The target is the fatty acid metabolism regulator protein from Bacilli.

Target sequence: MRNASRKQQEKRERIILSAIAIMNREGFKYTTMEQVASEMQMTKGSLYYYFRNKQDLMFQCHELVLDQAIEDQQEAFEAEGTYEDKLRRMIHCHIDYAVNRKETFNMIIQPEQAFEKGQLPSIVEKRDDYARLFDRVVSEGIGAGEFRNSDVKIIRMILLGAMNWVQTWYRKDGLISLDELKTMYAEYLMKLLK

Starting antibody, with heavy (HC) and light (LC) chains each numbered sequentially: VH: EVKLVESGGGLVKPGGSLKLSCAASGFDSFFYAMSWVRQTPEKRLEWVATIFPSRNQTYSLDSVKGRFTFFRDNARNTLYLQMSSLRSEDTAMYFCSRNLYRGALIYWGQGTLVTVSS VL: DVLMTQTPLSLPVGLGDQASISCRSSQSLLLYYGRTRLEWYLQKPGQSPKLLIYKVSKLFSGVPDRFSGSGSGTDFTLKISRVEAEDLGVYYCFQSQFYPHTFGGGTKLEIK

Predicted complex (target, then binder):
């Protein structure tokens, strides 16, 4: 029983990882349940055993990418350095997700526009957890005397707002490299606190 | 600088109740995932629960569900574990920890001893 | 539950020797969520456990570089290149990838 449940959960996660790759490569619109089933060498019917529809699969993809982003941000925070160093790493991390995981990370879309009512509490919870990571670095940086005294919530809203909007205008084939973008955003956004 | 101090352990009869506390200092526990881990008299370590900063998101052992309730008091920077219907197999040193979100237990308290015995 | 099996249960060593501790999981930890969450802890006598290594091979801040972790899938290893007296105690592996999270049974590192 336990092994069968674990085997089913492992298969379900592999399907989600495959779907994330397809969506980020080709776009949400192009991704179909048929394509995901084909990639996993499954029938479409077997795929529906794991997921009710494409929207449910997208919900699971977004949740997994959020979990990965939260973990990466916490690791960026725990690495040695000043609070300025920590925030810089966290800005770089966010922009990497906004550019390289655009379709599944997509923090611009309001949850109620993209997901079913039953899914909203879970999505809102994880997005709040993610936002709190920025509240933490700002609040602790102020407490350590590294950042000027500021309204933590307003600073977080400015940081996330600016970084989230990157997915709407940034093009990898444009004049600004991703590394340059990360550096410039970190430099300008740091001026809110230094 | 980061410190976790557990308290509230003691001797209790089977079926009894205890409330454990984990007082945090050197950081604001509001921002962190926190866990309870217990160590049996045989020195086996057992993860009991993780409490995420999200509203009411808690994962725990099936064997403690319905008997153990986990909650935070952000004003006191303290985690609580309310135990009820205690059994002899709940006898252990109870530690709290600060997590790297879903994983690593990066800081541990010193523990508080719970003994469930007739 | 994922069973974590440590070997040996007791490891007598001389100071300055290399030590190697094995941890096996009953289920692969490779590539689940695209990540492997396998940690090592040391519990010295009379103390609480302390994190040494996370994500298989990453040294936690302040841990001496004589400690190293490796492995993948179901097989993981902690190595100490030159054992010092402060390294004595019980070593536990821990998987934090699947609920419930589970510890290995421990390996006692002790003087010959």
């Amino acid at each position: 029983m336990r092994n069968a449940s674990r085997k089913q959960q492992e298969k379900r996660e592999r399907i989600i990882l495959s779907a994330i790759a397809i969506m980020n490569r080709e776009g949400f619109k192009y991704t179909t349940m048929e394509q995901v089933a084909s990639e996993m060498q499954m029938t479409k019917g077997s795929l529906y055993y794991y997921f009710r529809n494409k929207q449910d699969l997208m919900f699971q993809c977004h949740e997994l990418v959020l979990d990965q982003a939260i973990e990466d941000q916490q690791e960026a925070f725990e690495a040695e350095g000043t609070y300025e160093d920590k925030l810089r790493r966290m800005i770089h991390c966010h922009i990497d997700y906004a550019v390289n995981r655009k379709e599944t990370f997509n923090m611009i879309i309001q949850p109620e526009q993209a997901f079913e009512k039953g899914q909203l509490p879970s999505i809102v919870e994880k997005r709040d957890d993610y936002a709190r990571l920025f509240d933490r670095v700002v609040s602790e940086g102020i407490g350590a005397g590294e950042f000027r005294n500021s309204d933590v919530k307003i600073i977080r809203m400015i940081l996330l707002g600016a970084m989230n909007w990157v997915q709407t205008w940034y093009r990898k084939d444009g004049l600004i490299s991703l590394d340059e973008l990360k550096t410039m955003y970190a430099e300008y956004l740091m001026k809110l606190l230094k | 600088e980061v410190k976790l101090v557990e308290s509230g352990g003691g001797l209790v009869k089977p079926g009894g109740s205890l409330k454990l506390s984990c007082a945090a200092s050197g950081f604001d526990s509001f921002f962190y995932a926190m866990s309870w881990v217990r160590q049996t008299p045989e020195k086996r370590l057992e993860w009991v629960a993780t409490i995420f900063p999200s509203r009411n998101q808690t994962y725990s052992l099936d064997s403690v569900k319905g008997r153990f309730t986990f909650f935070r008091d952000n004003a006191r920077n303290t985690l609580y574990l309310q135990m009820s219907s205690l059994r002899s197999e709940d006898t252990a040193m109870y530690f709290c920890s600060r997590n790297l979100y879903r994983g690593a237990l990066i800081y541990w308290g010193q523990g508080t001893l719970v003994t469930v015995s007739s | 539950d994922v069973l974590m099996t440590q070997t040996p249960l007791s490891l007598p060593v001389g100071l300055g020797d290399q030590a190697s501790i094995s941890c096996r999981s009953s289920q692969s930890l490779l590539l689940y969520y695209g990540r492997t969450r396998l940690e090592w802890y040391l519990q010295k006598p009379g103390q609480s456990p302390k994190l040494l290594i996370y994500k298989v091979s990453k040294l936690f801040s302040g841990v001496p570089d004589r400690f190293s972790g490796s492995g993948s899938g179901t097989d993981f290893t902690l190595k100490i290149s030159r054992v010092e007296a402060e390294d004595l105690g019980v070593y536990y592996c821990f998987q934090s990838q699947f609920y419930p999270h589970t510890f290995g049974g421990g390996t006692k590192l002790e003087i010959k």

All structures and binding effects here are computed estimates that only experiments could confirm.

## Round 1: LC 33 and 35

The first replacements are LC Tyr33Phe/Arg35Pro. Tyr33 rests against target Leu64, while Arg35 forms salt bridges with target Glu71 and Asp72. The variant is far less likely to bind, by the model, and has no reliable pose. Lost charge pairing or a proline-distorted loop could be responsible.

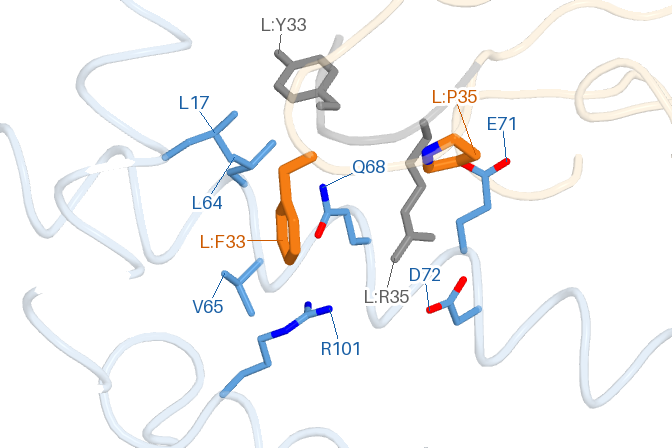
LC Tyr33Phe/Arg35Pro near target Leu64, Glu71 and Asp72, with old side chains gray, new ones orange and target residues blue. Each close-up shows one of several predicted models, with close polar atoms joined by dashes; the description keeps to bonds found in a majority of the models.

## Round 2: Tyr32 in both chains

HC Tyr32Glu and LC Tyr32Ile come together. The HC tyrosine lies against target Arg136 and hydrogen-bonds to Glu140; the LC tyrosine touches target Glu13. Predicted affinity is essentially unchanged. The glutamate pairs with Arg136 but sits near target Glu78, so attraction and repulsion may cancel. The isoleucine only grazes target Leu17.

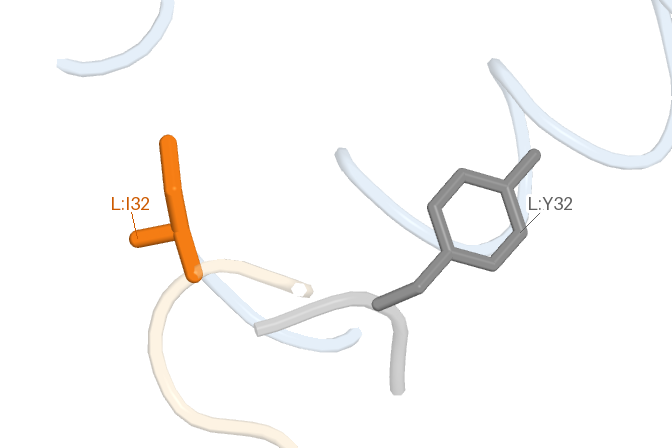
LC Tyr32Ile, with the old binder laid onto the new pose.

## Round 3: HC 32 and LC 35

HC Tyr32Val and LC Arg35Ser shorten the residues that reach target Glu140 and the Glu71/Asp72 pair, respectively. Predicted binding is weaker. Valine hardly reaches the target and serine holds no lasting contact, suggesting that reach matters at one or both sites.

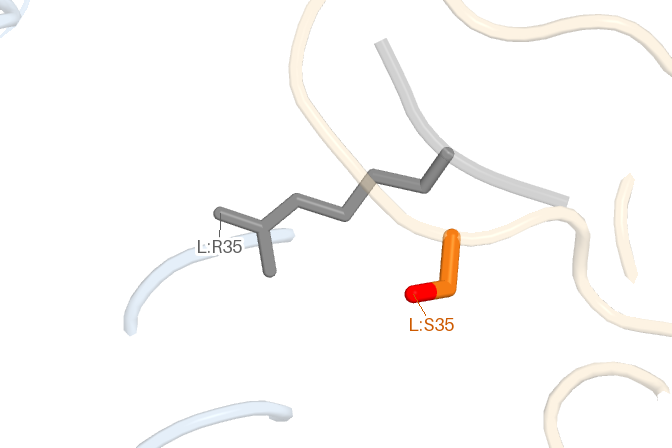
LC Arg35Ser, with the old binder laid onto the new pose.

## Round 4: HC 32 and 53, LC 31

Next come HC Tyr32Phe/Pro53Lys and LC Leu31Asn. Tyr32 bonds to target Glu140, Pro53 touches target Asp129, and Leu31 brushes target Leu17. Predicted affinity decreases. Lys53 gains a salt bridge to Asp129, but Phe32, lacking a hydroxyl, loses Glu140. HC Phe30 and Phe31 also lose packing, which may outweigh the new charge pair.

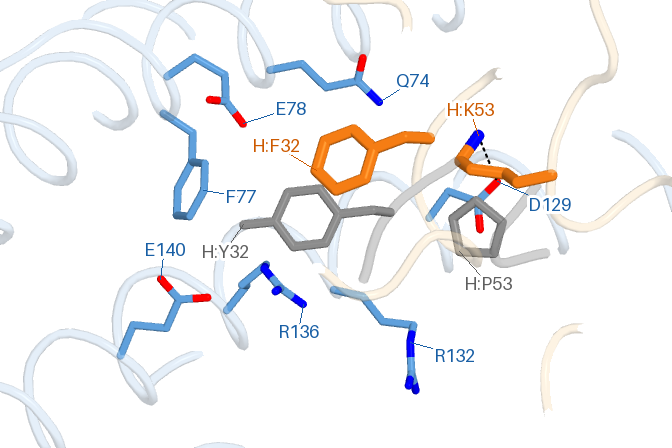
HC Tyr32Phe/Pro53Lys near target Gln74, Asp129, Arg136 and Glu140.

## Round 5: HC 30, LC 54 and 58

In HC Phe30Leu with LC Tyr54Arg/Lys58Arg, the phenylalanine starts against target Arg132, and both LC residues contact target Glu75. This design is predicted to bind more weakly. Both arginines pair with Glu75, but Leu30 scarcely touches Arg132, and LC Arg35 loses target Glu71. Extra positive charge apparently cannot offset these losses.

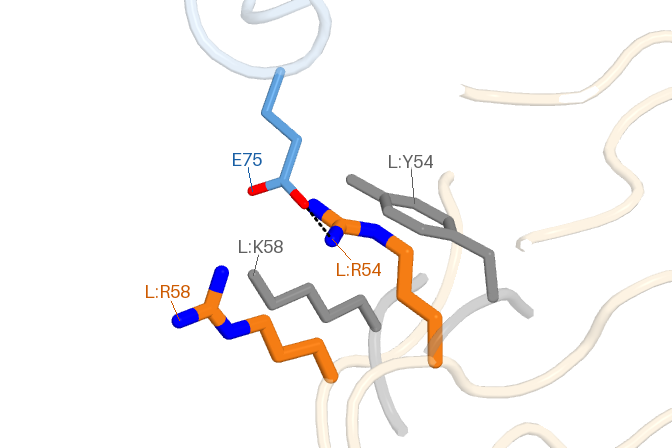
LC Tyr54Arg/Lys58Arg beside target Glu75.

## Round 6: HC 32, 55 and 106

HC Tyr32Trp/Arg55Lys/Ile106Asn changes the partner of target Glu140 and two residues that skim target Glu125 and Glu78. Predicted binding weakens. Tryptophan spreads across target Gln74, Phe77, Glu78 and Arg136 without bonding to Glu140. Lys55 settles against Glu125 and Asn106 stays marginal, so the contacts leave the cause unclear.

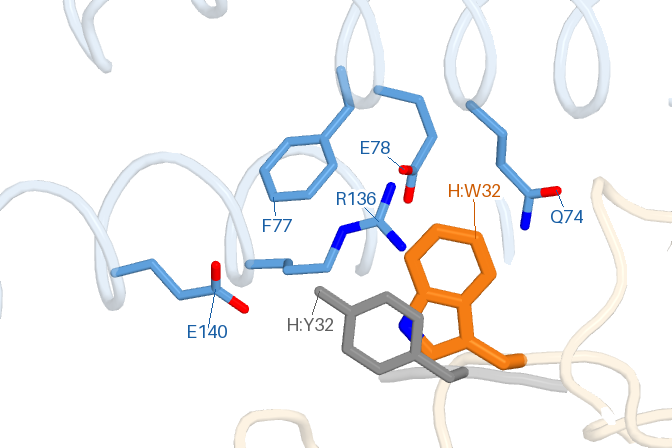
HC Tyr32Trp among target Gln74, Phe77, Glu78, Arg136 and Glu140.

## Round 7: HC 101, LC 35 and 100

HC Tyr101Ile joins LC Arg35His/Pro100Tyr. Tyr101 lies on target Ile70 and Gln74, Arg35 pairs with target Glu71 and Asp72, and Pro100 has no steady partner. Predicted affinity drops sharply, and no pose is trustworthy. Histidine, shorter and mostly neutral, is probably a poor substitute for arginine, though any of the three replacements could contribute.

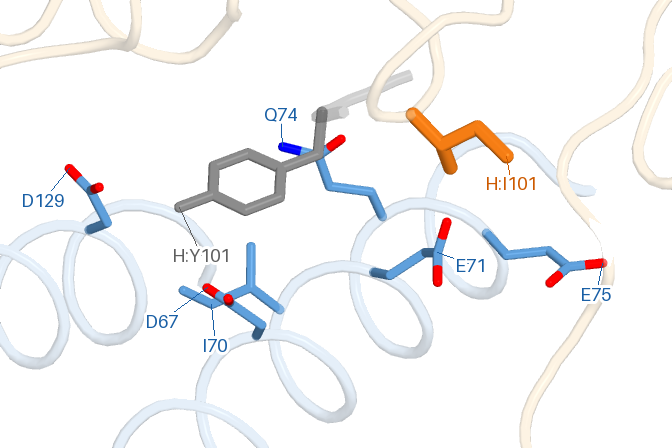
HC Tyr101Ile near target Ile70, Glu71 and Gln74, with the variant laid onto the parent's pose.

## Round 8: HC 32 and 100

HC Tyr32Trp/Leu100Phe enlarges the residues facing target Arg136 and Glu140, and target Gln74, respectively. Predicted binding holds about level. Phe100 reaches target Glu75 and Glu78, while Trp32 trades the tyrosine's contacts for target Phe77. A gain at one site may be masking a loss at the other.

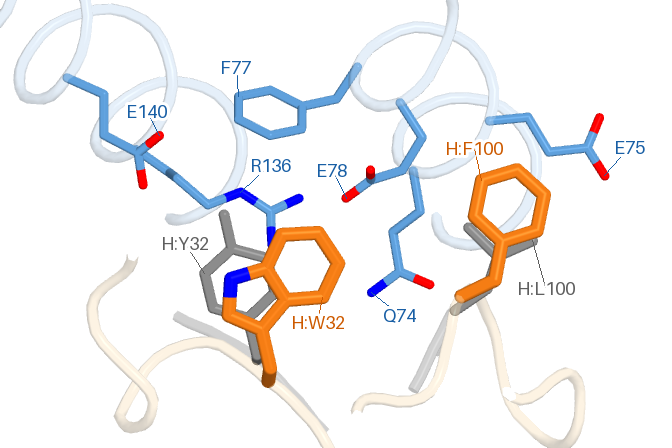
HC Tyr32Trp/Leu100Phe near target Glu75, Phe77, Glu78 and Glu140.

## Round 9: LC 58, 99 and 100

Of the residues changed in LC Lys58Arg/Tyr99Ile/Pro100Asn, only Lys58 has a steady contact, a salt bridge to target Glu75. Predicted affinity stays much the same. Arginine preserves that bridge and the other two remain unengaged, so either positive residue seems to serve at 58.

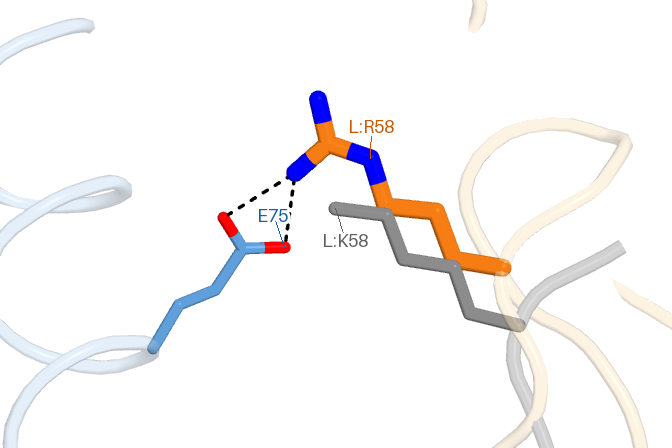
LC Lys58Arg beside target Glu75.

## Round 10: HC 102 and LC 100

HC Arg102Asp comes with LC Pro100Thr. Arg102 pairs with target Asp67, though it also lies near target Lys126; Pro100 has no regular contact. The model rates binding as much less likely and finds no dependable pose. Placing aspartate opposite Asp67 plausibly turns attraction into repulsion.

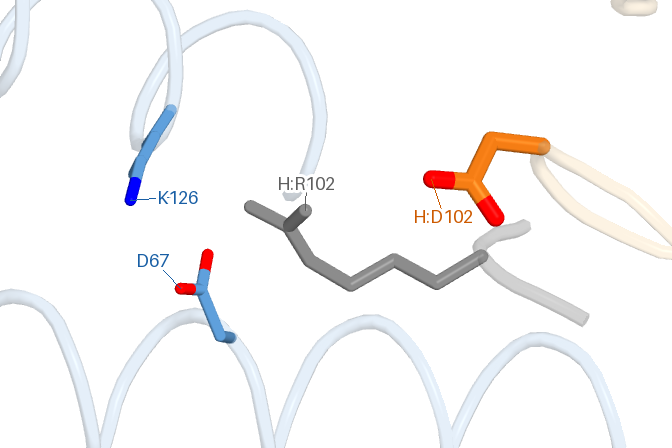
HC Arg102Asp near target Asp67 and Lys126.

## Round 11: HC 99 and 100

HC Asn99Val/Leu100Phe alters two CDR-H3 neighbors: Asn99 grazes target Gln74, and Leu100 rests on it. Predicted binding is stronger, and this becomes the parent. Phe100 covers target Gln74, Glu75 and Glu78, while Val99 makes no steady contact. HC Tyr32, retained this time, adds packing on target Phe77 and Glu140. The larger ring probably fits the helix surface well, although valine may help by shaping the loop.

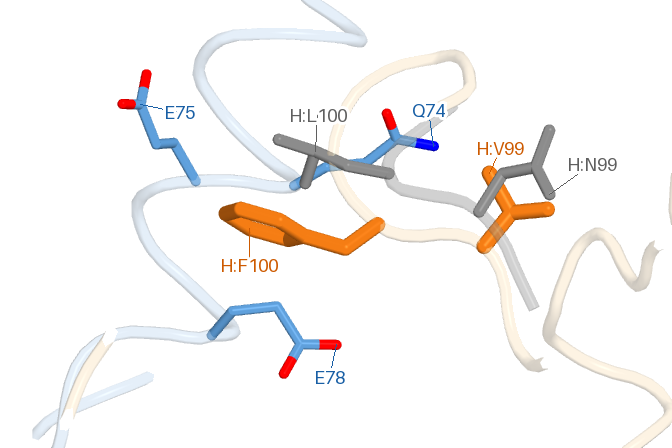
HC Asn99Val/Leu100Phe beside target Gln74, Glu75 and Glu78.

## Round 12: HC 28 and 106

The next pair is HC Asp28Phe/Ile106Leu. Asp28 sits at the fringe of target Glu140, and Ile106 now touches target Glu78. Predicted affinity increases, so both replacements carry forward. Phe28 lies against target Ser139 and Glu140, its backbone hydrogen-bonding to the latter, while Leu106 keeps the Glu78 contact. Swapping a like charge for a packing surface is the likelier explanation, though neither replacement is tested alone.

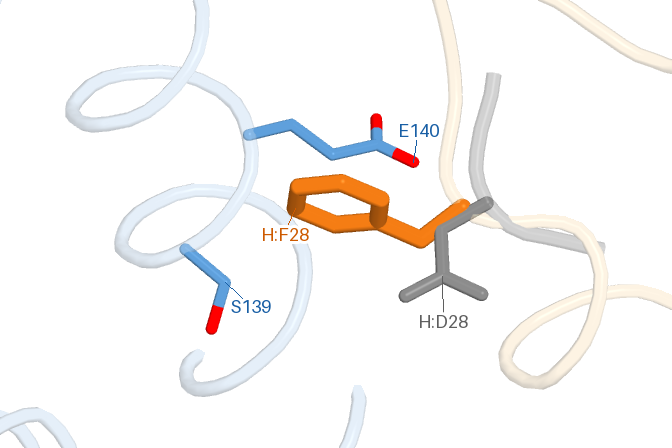
HC Asp28Phe beside target Ser139 and Glu140.

## Round 13: LC 31, 33 and 35

LC Leu31Lys/Tyr33Pro/Arg35Leu reworks CDR-L1. In the parent, Leu31 skims target Glu13, Tyr33 nestles among target Leu17, Ile20, Leu64 and Gln68, and Arg35 pairs with target Glu71 and Asp72. Predicted binding is far weaker. Lys31 meets Glu13, but Pro33 and Leu35 hardly touch the target. Losing hydrophobic packing and salt bridges together probably explains the fall.

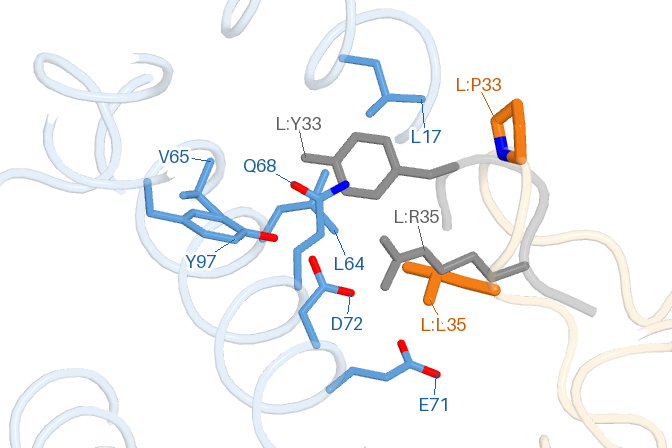
LC Tyr33Pro/Arg35Leu near target Leu17, Leu64, Gln68, Glu71 and Asp72.

## Round 14: HC 31 and 106

HC Phe31Val/Leu106Phe shrinks a residue lying across target Asp135, Arg136 and Ser139, and enlarges one touching target Glu78. The design is predicted to bind much more weakly, with no credible pose. Valine may be too small to cover that helix face, or Phe106 may crowd its surroundings.

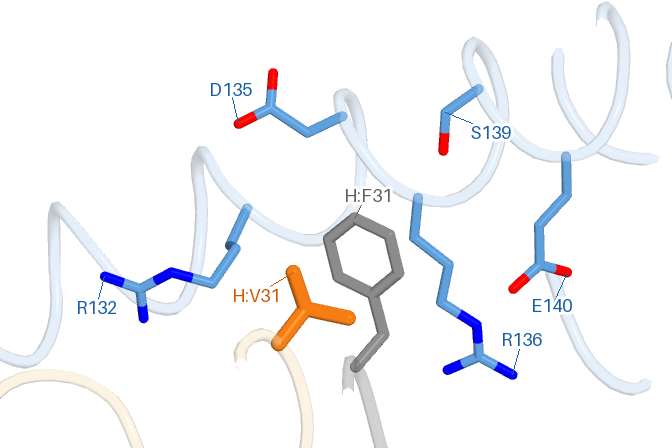
HC Phe31Val near target Asp135, Arg136 and Ser139.

## Round 15: HC 31 and 32

HC Phe31Trp/Tyr32Lys replaces two rings that share target Arg136, with Tyr32 also contacting target Phe77 and Glu140. Binding becomes far less likely, by the model, which again yields no reliable pose. Tryptophan may be too bulky, and lysine would bring positive charge next to Arg136.

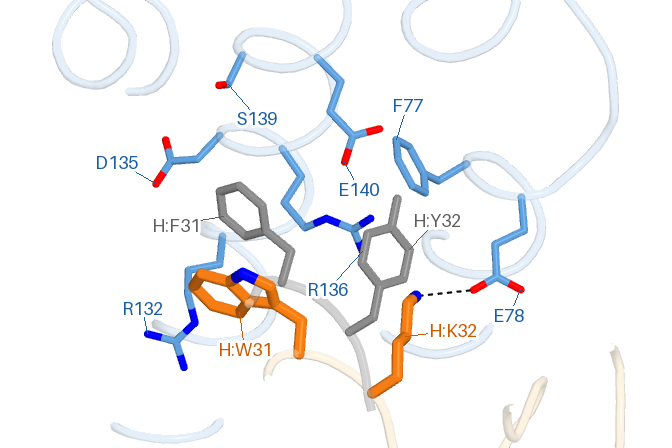
HC Phe31Trp/Tyr32Lys near target Phe77, Asp135, Arg136 and Glu140.

## Round 16: HC 101, LC 32 and 37

HC Tyr101Ile returns alongside LC Tyr32Ser/Arg37Tyr. Tyr101 now rests on target Glu71 and Gln74, LC Tyr32 contacts target Glu13 and Leu64, and Arg37 only brushes Glu71. The variant is predicted to bind more tightly and becomes the parent. Ile101 lies against Glu71 and target Glu75, Ser32 retains Glu13, and Tyr37 both packs against and hydrogen-bonds to Glu71. That closer fit may outweigh LC Arg35's lost bridge to target Asp72. Ile101 is evidently acceptable here, hinting that round 7 suffered from its LC replacements.

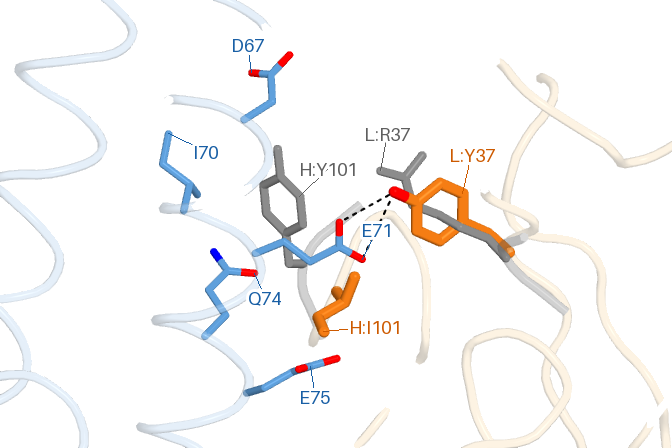
HC Tyr101Ile and LC Arg37Tyr near target Glu71, Gln74 and Glu75.

## The resulting design

The best design carries HC Asp28Phe/Asn99Val/Leu100Phe/Tyr101Ile/Ile106Leu and LC Tyr32Ser/Arg37Tyr. Its predicted binding is far stronger than the starting antibody's, and its interface is modelled with confidence.

Final sequence: VH: EVKLVESGGGLVKPGGSLKLSCAASGFFSFFYAMSWVRQTPEKRLEWVATIFPSRNQTYSLDSVKGRFTFFRDNARNTLYLQMSSLRSEDTAMYFCSRVFIRGALLYWGQGTLVTVSS VL: DVLMTQTPLSLPVGLGDQASISCRSSQSLLLSYGRTYLEWYLQKPGQSPKLLIYKVSKLFSGVPDRFSGSGSGTDFTLKISRVEAEDLGVYYCFQSQFYPHTFGGGTKLEIK

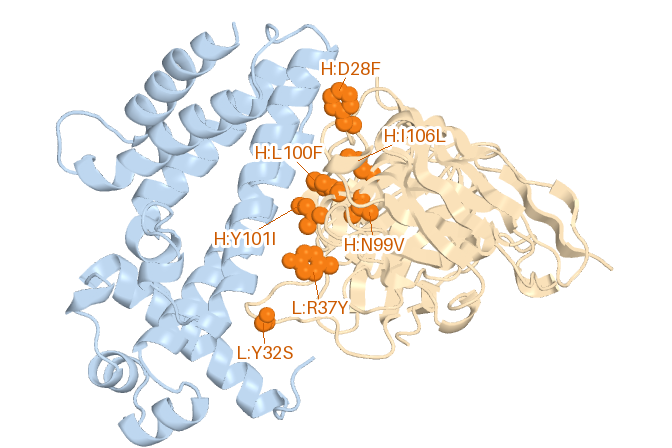
The final complex, with the target pale blue, the binder pale orange and side chains that differ from the start as orange spheres.

## What the predictions favor

Along target Asp135 to Glu140, the predictions favor aromatic side chains: phenylalanine at HC 28 and 31, and tyrosine at HC 32, which can both pack and hydrogen-bond to Glu140. LC Tyr33 covers a separate, hydrophobic patch at target Ile16, Leu17 and Leu64.

The acidic stretch of target Glu71, Glu75 and Glu78 suits a mixture of charge and packing. HC Arg98 and LC Lys55 and Lys58 supply salt bridges, with arginine also tolerated at LC 58. HC Phe100, Ile101 and Leu106 and LC Tyr37 and Tyr54 supply close contact.

The predictions argue against acidic residues facing target Asp67 or Glu140, proline at LC 33 or 35, and resizing HC Phe31. Every variant replacing LC Arg35 has weaker predicted binding, although it is not among the final design's main contacts. Since replacements always come in groups, these preferences for individual positions remain inferences.